# An antibody Fv at the surface of a cupin

The starting design is an antibody Fv directed at a cupin domain-containing protein from Bacillaceae.

Target sequence: MEIKNISDFTNDNKVLKKVVYRTDYSTTVLVKLAPGGEVAEHNHPKHDIFVQVVGGEVKFVVNGEEHELSKDHLLRLEGHEKVSLQNNTEADATVYIILSKQ

Starting design: VH: QVQLVQSGAEVKKPGASVKVSCKASGYDFNTYLTHWVRQAPGQGLEWMGWIHRKRDSTNYAQKFQGRVTMTRDTSISTAYMELSRLRSDDTAVYYCARSLIKIGGRLYYYFAYWGQGTLVTVSS VL: DIQMTQSPSSLSASVGDRVTITCRASQSIGIKLNWYQQKPGKAPKLLIYAASKLESGVPSRFSGSGSGTDFTLTISSLQPEDFATYYCQQSYNLTYTFGQGTKVEIK

In silico complex, binder last:
């Protein structure tokens, strides 16, 4: 059993992207975005992707379509789908991502 | 009660730098951006940029990139704007401002609170 | 940066006139547009946010419309206290640019 607190994941940059847990079949990632922070377009072949916006508001661009998601929005992506993230708000945003091997 | 109190008027020569301060009270300084806006005599409002609580969390208008530096001292709830290599066309009143948010399914930001303004005169 | 272009730069009008000011963005900003009124020696005052929503305490003769790139501020019946300079401002992408302003003067 491993217990961690999201508040313990910090740095001084606009973007924090850290692996929280890694198992044989899953990787979980925490993304924190200060105002103006972004994650460039990418995908995760051979994975199912599960996302929760933990706090703030984040613009997700998925296959060229924009989706502004906020606290408690849940998103599921197929691994081939390209996604980018941007925080266009004056508040910090936090996103938790689970990468599950297909 | 939200207040933004700025440092006093300054007279500078071309080529110098100026650093204007903005002391905040009545809110949690660490959770809001501080914006800077200037207005030359008889001219329009010009947004210069903002600073957040972390050093990499700034955004400057392209016109001022490379000449403006925004900093803050959270221990005294004070934001600073420094403009370098001053020219005569930098003569303006410089304002700090704080946004307020309206929520209606989306986040809508507007400048609700303004400092009193600091006149910076650049002349030889 | 997103450029905001206001028209006209100035206008002269009489009390009771209908006044229309336009603002154009260099790219779509949805409805993330504010209108401010500024009188000499004073900080700007918010009139309209989200393109069309009236701020509390602002008279109902003020209205805003538009979305995307084209926006309008309307004063349905100009009053003596409305002679001022008006600014649009976009708030779409954390760059908060203003239009150049429209001065409304007494005829």
């Amino acid at each position: 059993m491993e217990i961690k607190n999201i508040s313990d994941f910090t740095n001084d940059n606009k973007v924090l992207k850290k692996v929280v847990y890694r198992t044989d079949y899953s990787t979980t990632v925490l993304v924190k975005l200060a105002p103006g922070g972004e994650v460039a377009e990418h995908n995760h072949p051979k994975h199912d992707i599960f996302v929760q916006v933990v706090g703030g508001e984040v613009k997700f661009v998925v296959n060229g379509e924009e989706h502004e998601l906020s606290k408690d929005h849940l998103l599921r992506l197929e691994g081939h789908e390209k996604v980018s993230l941007q925080n266009n708000t004056e508040a910090d945003a936090t996103v938790y991502i689970i990468l599950s091997k297909q | 009660q939200v207040q933004l109190v700025q440092s006093g008027a300054e007279v500078k020569k071309p080529g110098a730098s100026v650093k204007v301060s903005c002391k905040a009270s009545g809110y949690d300084f660490n959770t809001y951006l501080t914006h800077w806006v200037r207005q030359a005599p008889g001219q329009g409002l010009e947004w210069m940029g903002w600073i957040h609580r972390k050093r990499d969390s700034t955004n400057y208008a392209q016109k001022f990139q490379g000449r403006v530096t925004m900093t803050r001292d959270t221990s005294i709830s004070t934001a600073y704007m420094e403009l370098s290599r001053l020219r005569s066309d930098d003569t303006a009143v410089y304002y700090c401002a704080r946004s307020l948010i309206k929520i209606g399914g989306r986040l809508y930001y507007y400048f609700a609170y303004w400092g009193q303004g600091t006149l910076v005169t650049v002349s030889s | 940066d997103i450029q905001m272009t206001q028209s006209p730069s100035s206008l002269s009008a009489s009390v009771g006139d209908r006044v229309t000011i336009t603002c154009r963005a260099s790219q779509s900003i949805g409805i993330k547009l504010n209108w401010y009124q500024q009188k000499p020696g004073k900080a700007p005052k918010l009139l309209i946010y989200a393109a069309s929503k009236l701020e509390s305490g602002v008279p109902s003769r003020f209205s805003g419309s538009g979305s995307g790139t084209d926006f309008t501020l309307t004063i349905s019946s100009l009053q003596p206290e409305d002679f001022a300079t008006y600014y649009c401002q976009q708030s779409y992408n954390l760059t908060y640019t203003f239009g150049q302003g429209t001065k409304v003067e007494i005829k």

Binder residues carry H: for the heavy chain or L: for the light chain, and target residues have no prefix. Numbering is sequential along each chain. All structures and binding changes here come from a model's predictions for each variant, and none is measured.

The Fv sits over the target loop containing E90. H:H35, H:S99 and L:Y96 hydrogen-bond to this glutamate, while H:L33, H:Y109 and L:L94 lie against it. On one side, CDR-H2 covers P35 and pairs H:R53 with D92. On the other, CDR-H3 reaches the strand residues E57 and E68.

Each mutant is compared with the parent sequence, meaning the best design up to that point.

## CDR-H3 against the E90 loop

The first replacement is H:Y109F. The tyrosine rests against T89 and E90 and hydrogen-bonds to the E90 backbone. Introducing H:Y109F increases the predicted affinity, and this mutant becomes the parent sequence.

Phenylalanine keeps the ring contacts without the hydrogen bond. Elsewhere, H:R106 gains a salt bridge with E57 and the H:G105 backbone bonds to S70, while H:R53 loses D92. The ring appears to matter more than the hydroxyl, whose removal may let CDR-H3 settle differently.

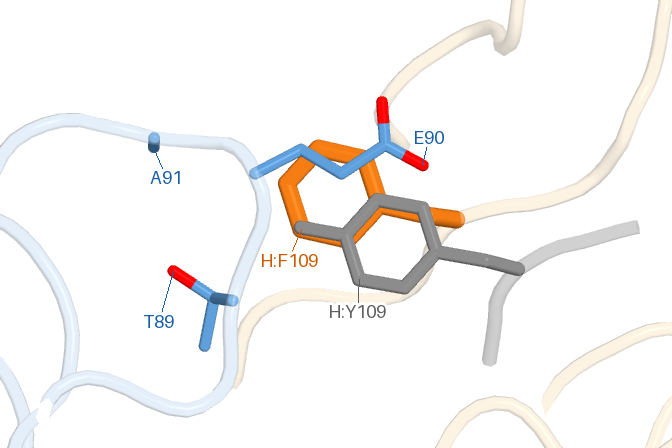
H:Y109F beside T89, E90 and A91, with the old side chain gray, the new one orange and target residues blue. The close-ups each come from a single predicted structure, whose polar contacts are dashed; the text counts only contacts that most of the models share.

H:F109R exchanges that ring, still against T89 and E90, for a charged side chain. The predicted effect on binding is strongly unfavorable. The model finds no reliable placement for the Fv. Although arginine could pair with a glutamate, it is flexible and costly to bury, so it probably cannot stand in for the flat ring.

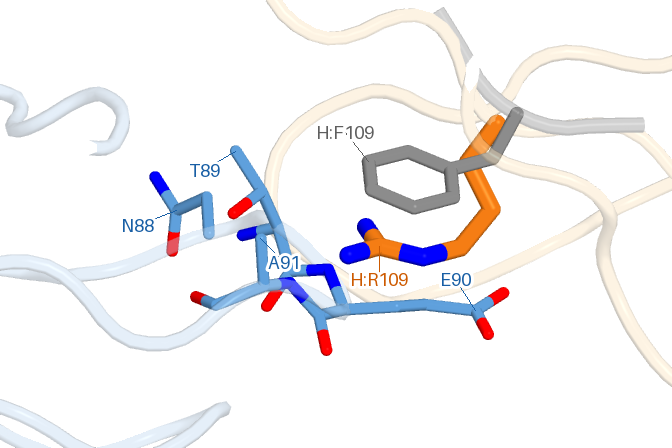
H:F109R laid onto the parent's pose, near N88, T89, E90 and A91.

## CDR-H2 and the heavy-chain contacts to E90

H:K54H replaces a lysine that touches A34 and hydrogen-bonds to the N11 backbone. Carrying it, the binder is predicted to bind about like the parent sequence, which is kept. Histidine bonds to the D12 backbone instead, so one backbone contact may simply substitute for another.

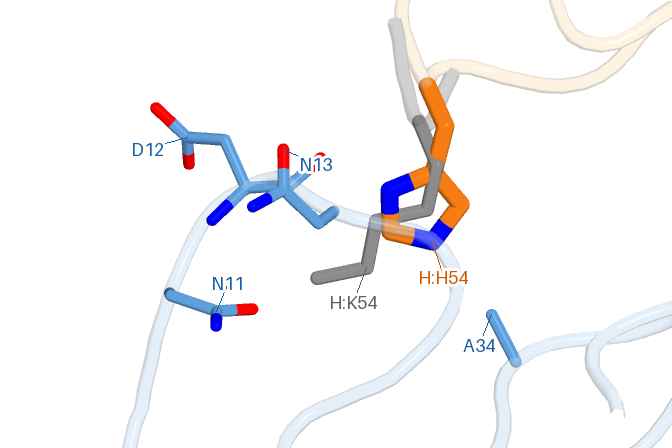
H:K54H with target residues N11, D12, N13 and A34.

H:H52E changes a histidine lying against P35. It likely makes the binder neither tighter nor looser, and the parent stands. The glutamate comes close to the like charge of D92, while H:R55 gains contact with D12 and bonds to the N11 and N13 backbones. These gains may offset the repulsion.

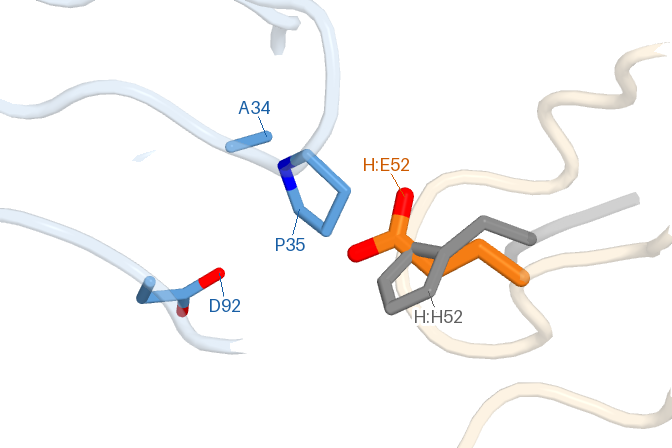
H:H52E near A34, P35 and D92.

The next mutant is H:H35K + H:S99D + H:F111Y. The histidine and serine both hydrogen-bond to E90, and the phenylalanine has no steady target contact. As a variant of the parent sequence, it is predicted to be a much weaker binder.

No trustworthy complex emerges. Aspartate would put a negative charge beside E90, and lysine may not reproduce histidine's bonding geometry, but the effects cannot be separated.

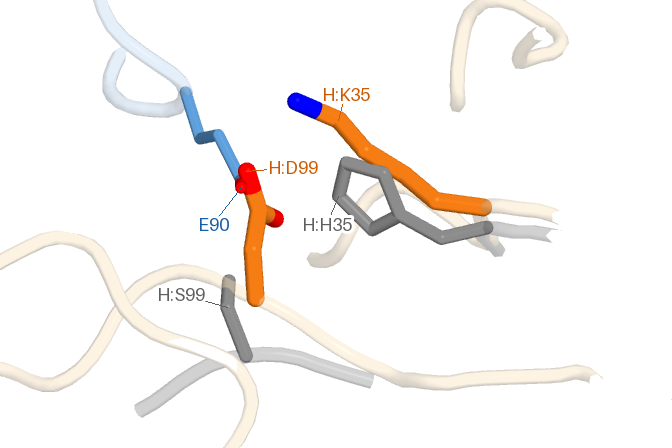
H:S99D and H:H35K around E90, laid onto the parent's pose.

## The target strands and neighboring contacts

H:G105I adds a branched side chain to a CDR-H3 residue whose backbone bonds to S70. Introducing it increases the predicted affinity, and it is carried forward.

The isoleucine itself only grazes S70, so its direct contacts do not explain the gain. In CDR-H2, H:R53 now pairs with D12, H:K54 touches N13, and H:R55 bonds backbone to backbone with D12. Replacing flexible glycine may restrict CDR-H3 and shift how the whole Fv sits.

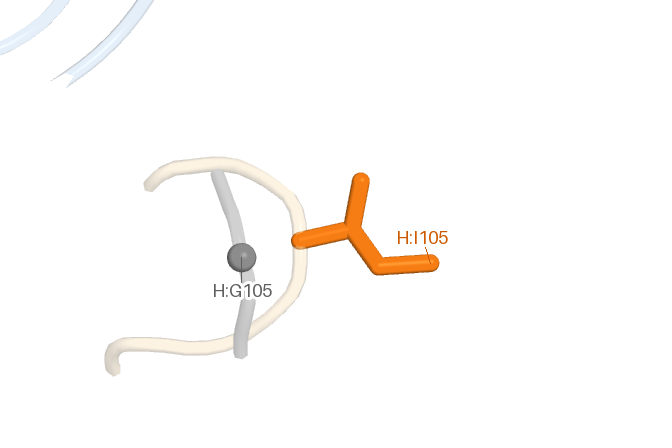
H:G105I, with no target residue close enough to be drawn.

L:K32E + L:Y92F + L:L94A alters the light chain. L:K32 forms a salt bridge with E57, L:Y92 hydrogen-bonds to E68, and L:L94 nestles among P35, N88, T89 and E90. The computed verdict on binding is strongly unfavorable.

The model cannot settle on a pose. Each replacement could contribute: the first sets like charges together, the second removes a bonding hydroxyl, and the third shrinks a well-surrounded side chain.

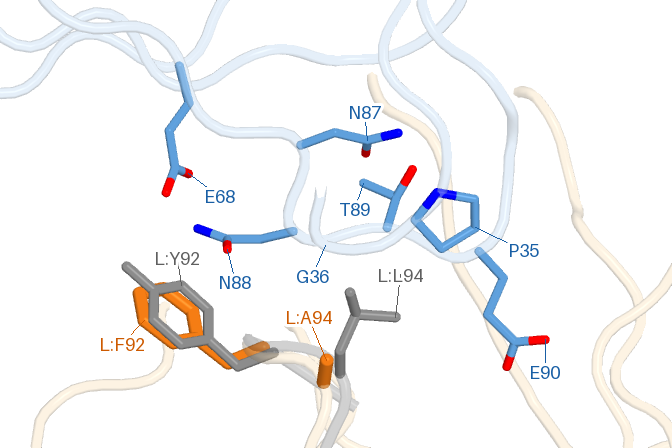
L:L94A and L:Y92F laid onto the parent's pose, with target residues including P35, E68, N88, T89 and E90.

H:L107Y enlarges a leucine that lies against G56 and E57 and bonds to E57 through its backbone. Carrying it, the binder is predicted to bind worse than the parent sequence.

The tyrosine leaves those residues for A91. H:L100 and H:R106 find new contacts, but CDR-H2 loses its hold on the D12 side chain, N13 and A34. The ring is probably too large for the leucine's place beside the strand.

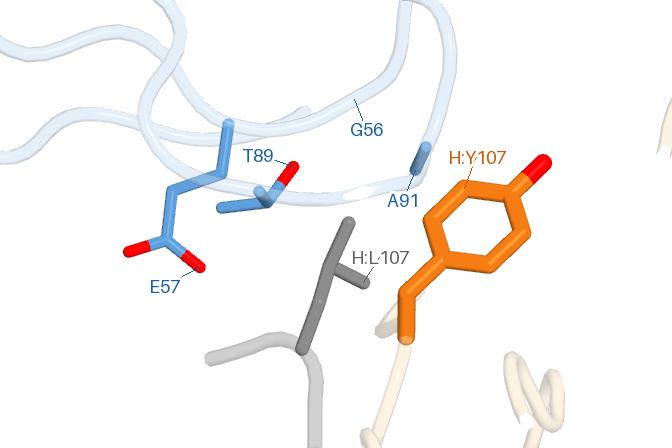
H:L107Y among G56, E57, T89 and A91.

H:Y32P + H:S99A + H:R106Y spans CDR-H1 and CDR-H3. H:Y32 has no steady target contact, H:S99 hydrogen-bonds to E90, and H:R106 lies along E57 and E68, forming a salt bridge with the latter. The combination likely makes a tighter binder, and it becomes the parent sequence.

Proline now touches E90, while alanine only brushes it. H:Y106 spreads across E57, E68, S70 and target H73 and bonds to the E68 backbone. H:R55 gains contacts with D12, N13 and A34, though H:R53 loses its salt bridge. Broader surface contact may outweigh the lost polar interactions, but this mutant alone cannot apportion the credit.

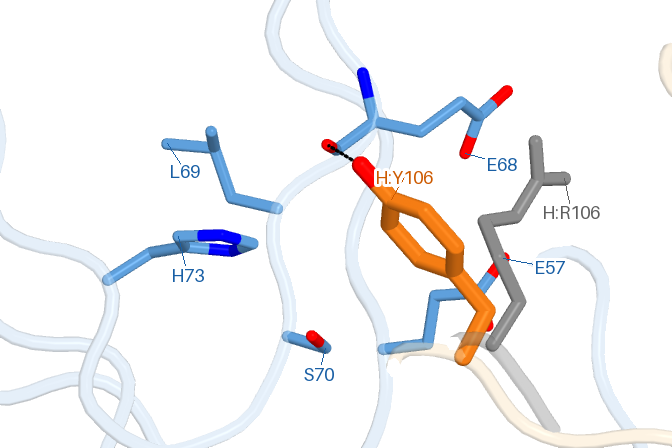
H:R106Y with E57, E68, L69, S70 and target H73.

## The rim and center of the interface

In H:S57T + H:Y110W + L:G30S, the serine just reaches K14 and the other two residues have no steady target contact. As a variant of the parent sequence, this is predicted to be a weaker binder.

Threonine meets K14 more fully, and the other new residues stay off the target. However, H:R55 loses its bond to D12, and H:Y106 loses S70 and its bond to E68. The added bulk may act indirectly by shifting the loops.

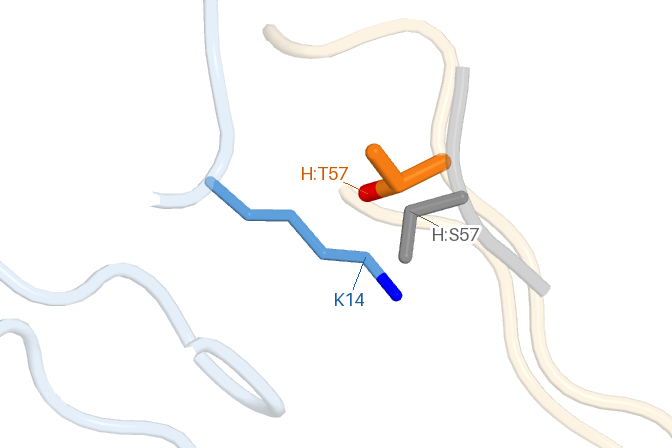
H:S57T beside K14.

H:L33F + H:S57T + H:F109Y changes the leucine against E90, the serine near K14 and the ring over T89, E90 and A91. Introducing these replacements greatly decreases the predicted affinity.

H:F33 reaches P35 as well as E90, H:T57 only skims K14, and H:Y109 bonds to the E90 and A91 backbones. Meanwhile, H:H52 leaves P35 and H:R55 trades D12 and N13 for D92. The result agrees with the earlier preference for H:F109 without isolating it. New hydrogen bonds need not improve the overall fit.

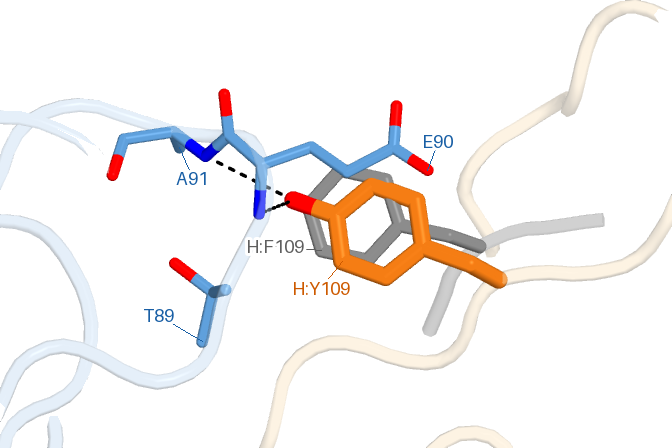
H:F109Y against T89, E90 and A91.

H:D28T changes a CDR-H1 residue with no steady target contact. Its predicted effect on binding is about neutral, and it is not kept. Threonine also stays clear of the target, which probably explains the indifference.

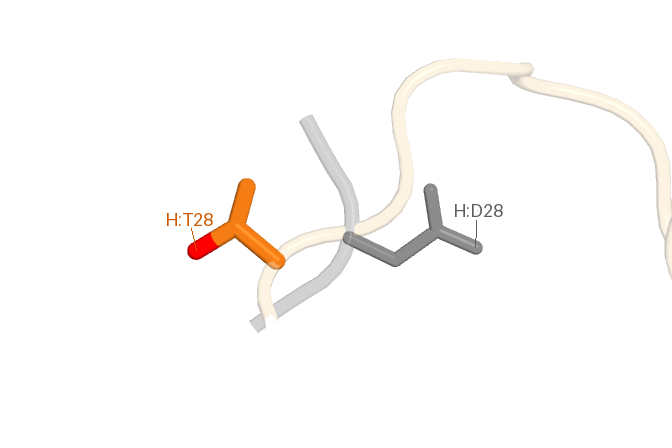
H:D28T, with no target residue near enough to be shown.

L:Y96D replaces the CDR-L3 tyrosine that hydrogen-bonds to E90. Carrying it, the binder is predicted to bind far worse than the parent sequence. No dependable pose remains. Aspartate is much shorter and puts a carboxylate where E90 had a hydrogen-bond donor, so both lost contact and repulsion are plausible causes.

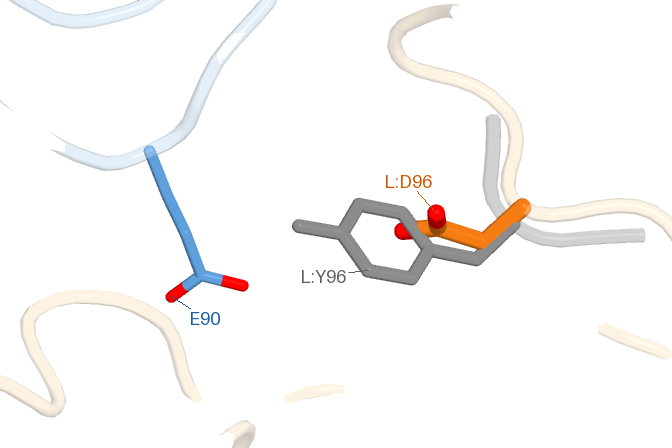
L:Y96D near E90, laid onto the parent's pose.

H:P32Y returns the proline touching E90 to the original tyrosine. It likely makes the binder much looser.

Tyrosine again has no steady target contact. Despite new contacts from H:W50, H:R53 and H:L100, the Fv loses those of H:R55 with D12, H:I105 with S70 and H:Y106 with E57. This single replacement isolates the proline's value alongside H:A99 and H:Y106. Its rigid ring may both meet E90 and shape CDR-H1.

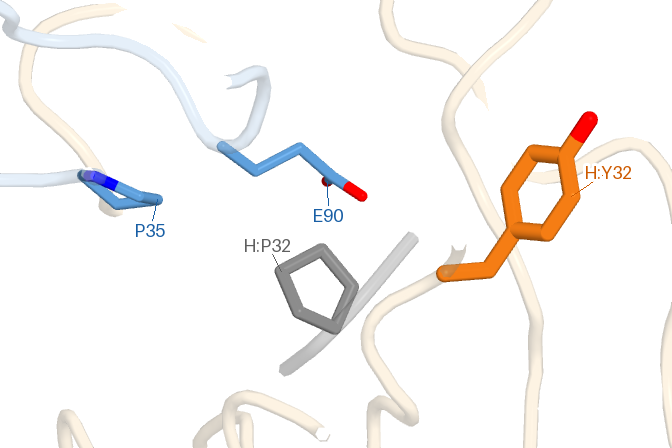
H:P32Y with P35 and E90.

H:P32Q + H:L33A + H:L107H changes the two CDR-H1 residues against E90 and the leucine against G56 and E57. As a variant of the parent sequence, it is predicted to be a much weaker binder.

Glutamine and alanine make only glancing contact with E90. Histidine keeps G56 and the backbone bond to E57 but no longer packs against E57. A looser fit at both patches is a plausible cause, though no single replacement can be blamed.

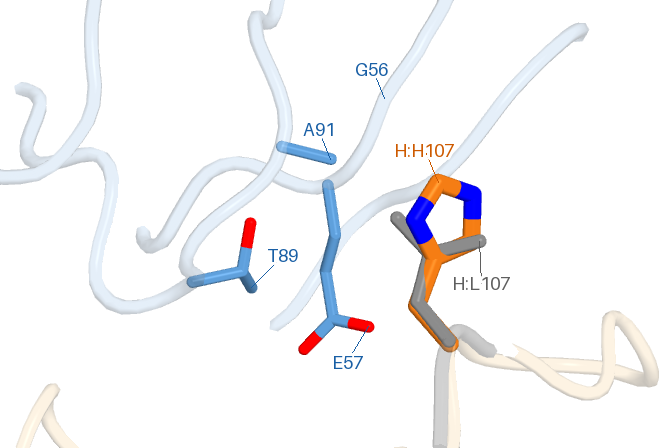
H:L107H near G56, E57, T89 and A91.

H:L33F + H:S57I + L:L94I changes the leucine against E90, the serine near K14 and the leucine among P35, N88, T89 and E90. Introducing these replacements decreases the predicted affinity.

H:F33 adds P35 and H:I57 rests against K14, but L:I94 retains only T89, and H:Y106 loses S70 and target H73. Isoleucine branches closer to the backbone than leucine and may fill this space less well, although the other replacements could also be responsible.

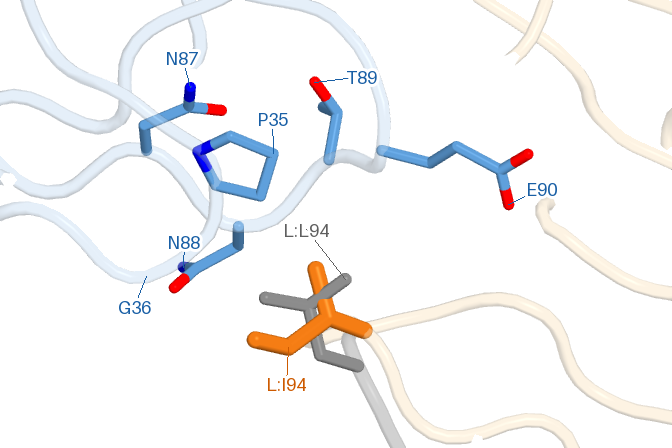
L:L94I among P35, G36, N87, N88, T89 and E90.

## The interface as a whole

The best design carries H:Y32P + H:S99A + H:G105I + H:R106Y + H:Y109F, with the light chain unchanged. It is predicted to bind far better than the starting design, and its modelled interface is confident.

Final design: VH: QVQLVQSGAEVKKPGASVKVSCKASGYDFNTPLTHWVRQAPGQGLEWMGWIHRKRDSTNYAQKFQGRVTMTRDTSISTAYMELSRLRSDDTAVYYCARALIKIGIYLYFYFAYWGQGTLVTVSS VL: DIQMTQSPSSLSASVGDRVTITCRASQSIGIKLNWYQQKPGKAPKLLIYAASKLESGVPSRFSGSGSGTDFTLTISSLQPEDFATYYCQQSYNLTYTFGQGTKVEIK

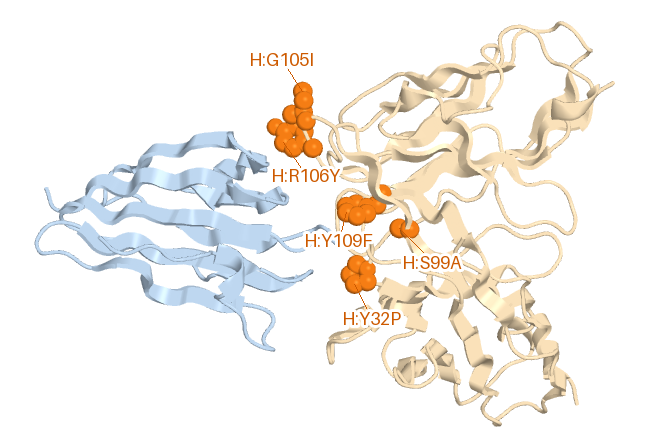
The final complex, with the target pale blue, the binder pale orange and side chains that differ from the start as orange spheres.

The predictions favor enclosing the E90 loop with nonpolar side chains and a few well-placed hydrogen-bond donors. H:P32, H:L33, H:F109 and L:L94 provide the enclosure, while H:H35 and L:Y96 bond to E90. Single replacements support H:P32, H:F109 and L:Y96 directly, whereas the others change only in combinations.

Along the strands, the favored design has a broad aromatic side chain at H:106 and leucine at H:107, with L:K32 and L:Y92 as partners for E57 and E68. Isoleucine is preferred to glycine at H:105, probably for indirect reasons. H:R55 holds the D12 and N13 backbones, while H:28, H:52 and H:54 tolerate the replacements tried.

The predictions argue against acidic residues next to E90, arginine at H:109, and tyrosine at H:32 or H:107. They also discourage adding a local contact at the expense of the fit across the rest of the interface.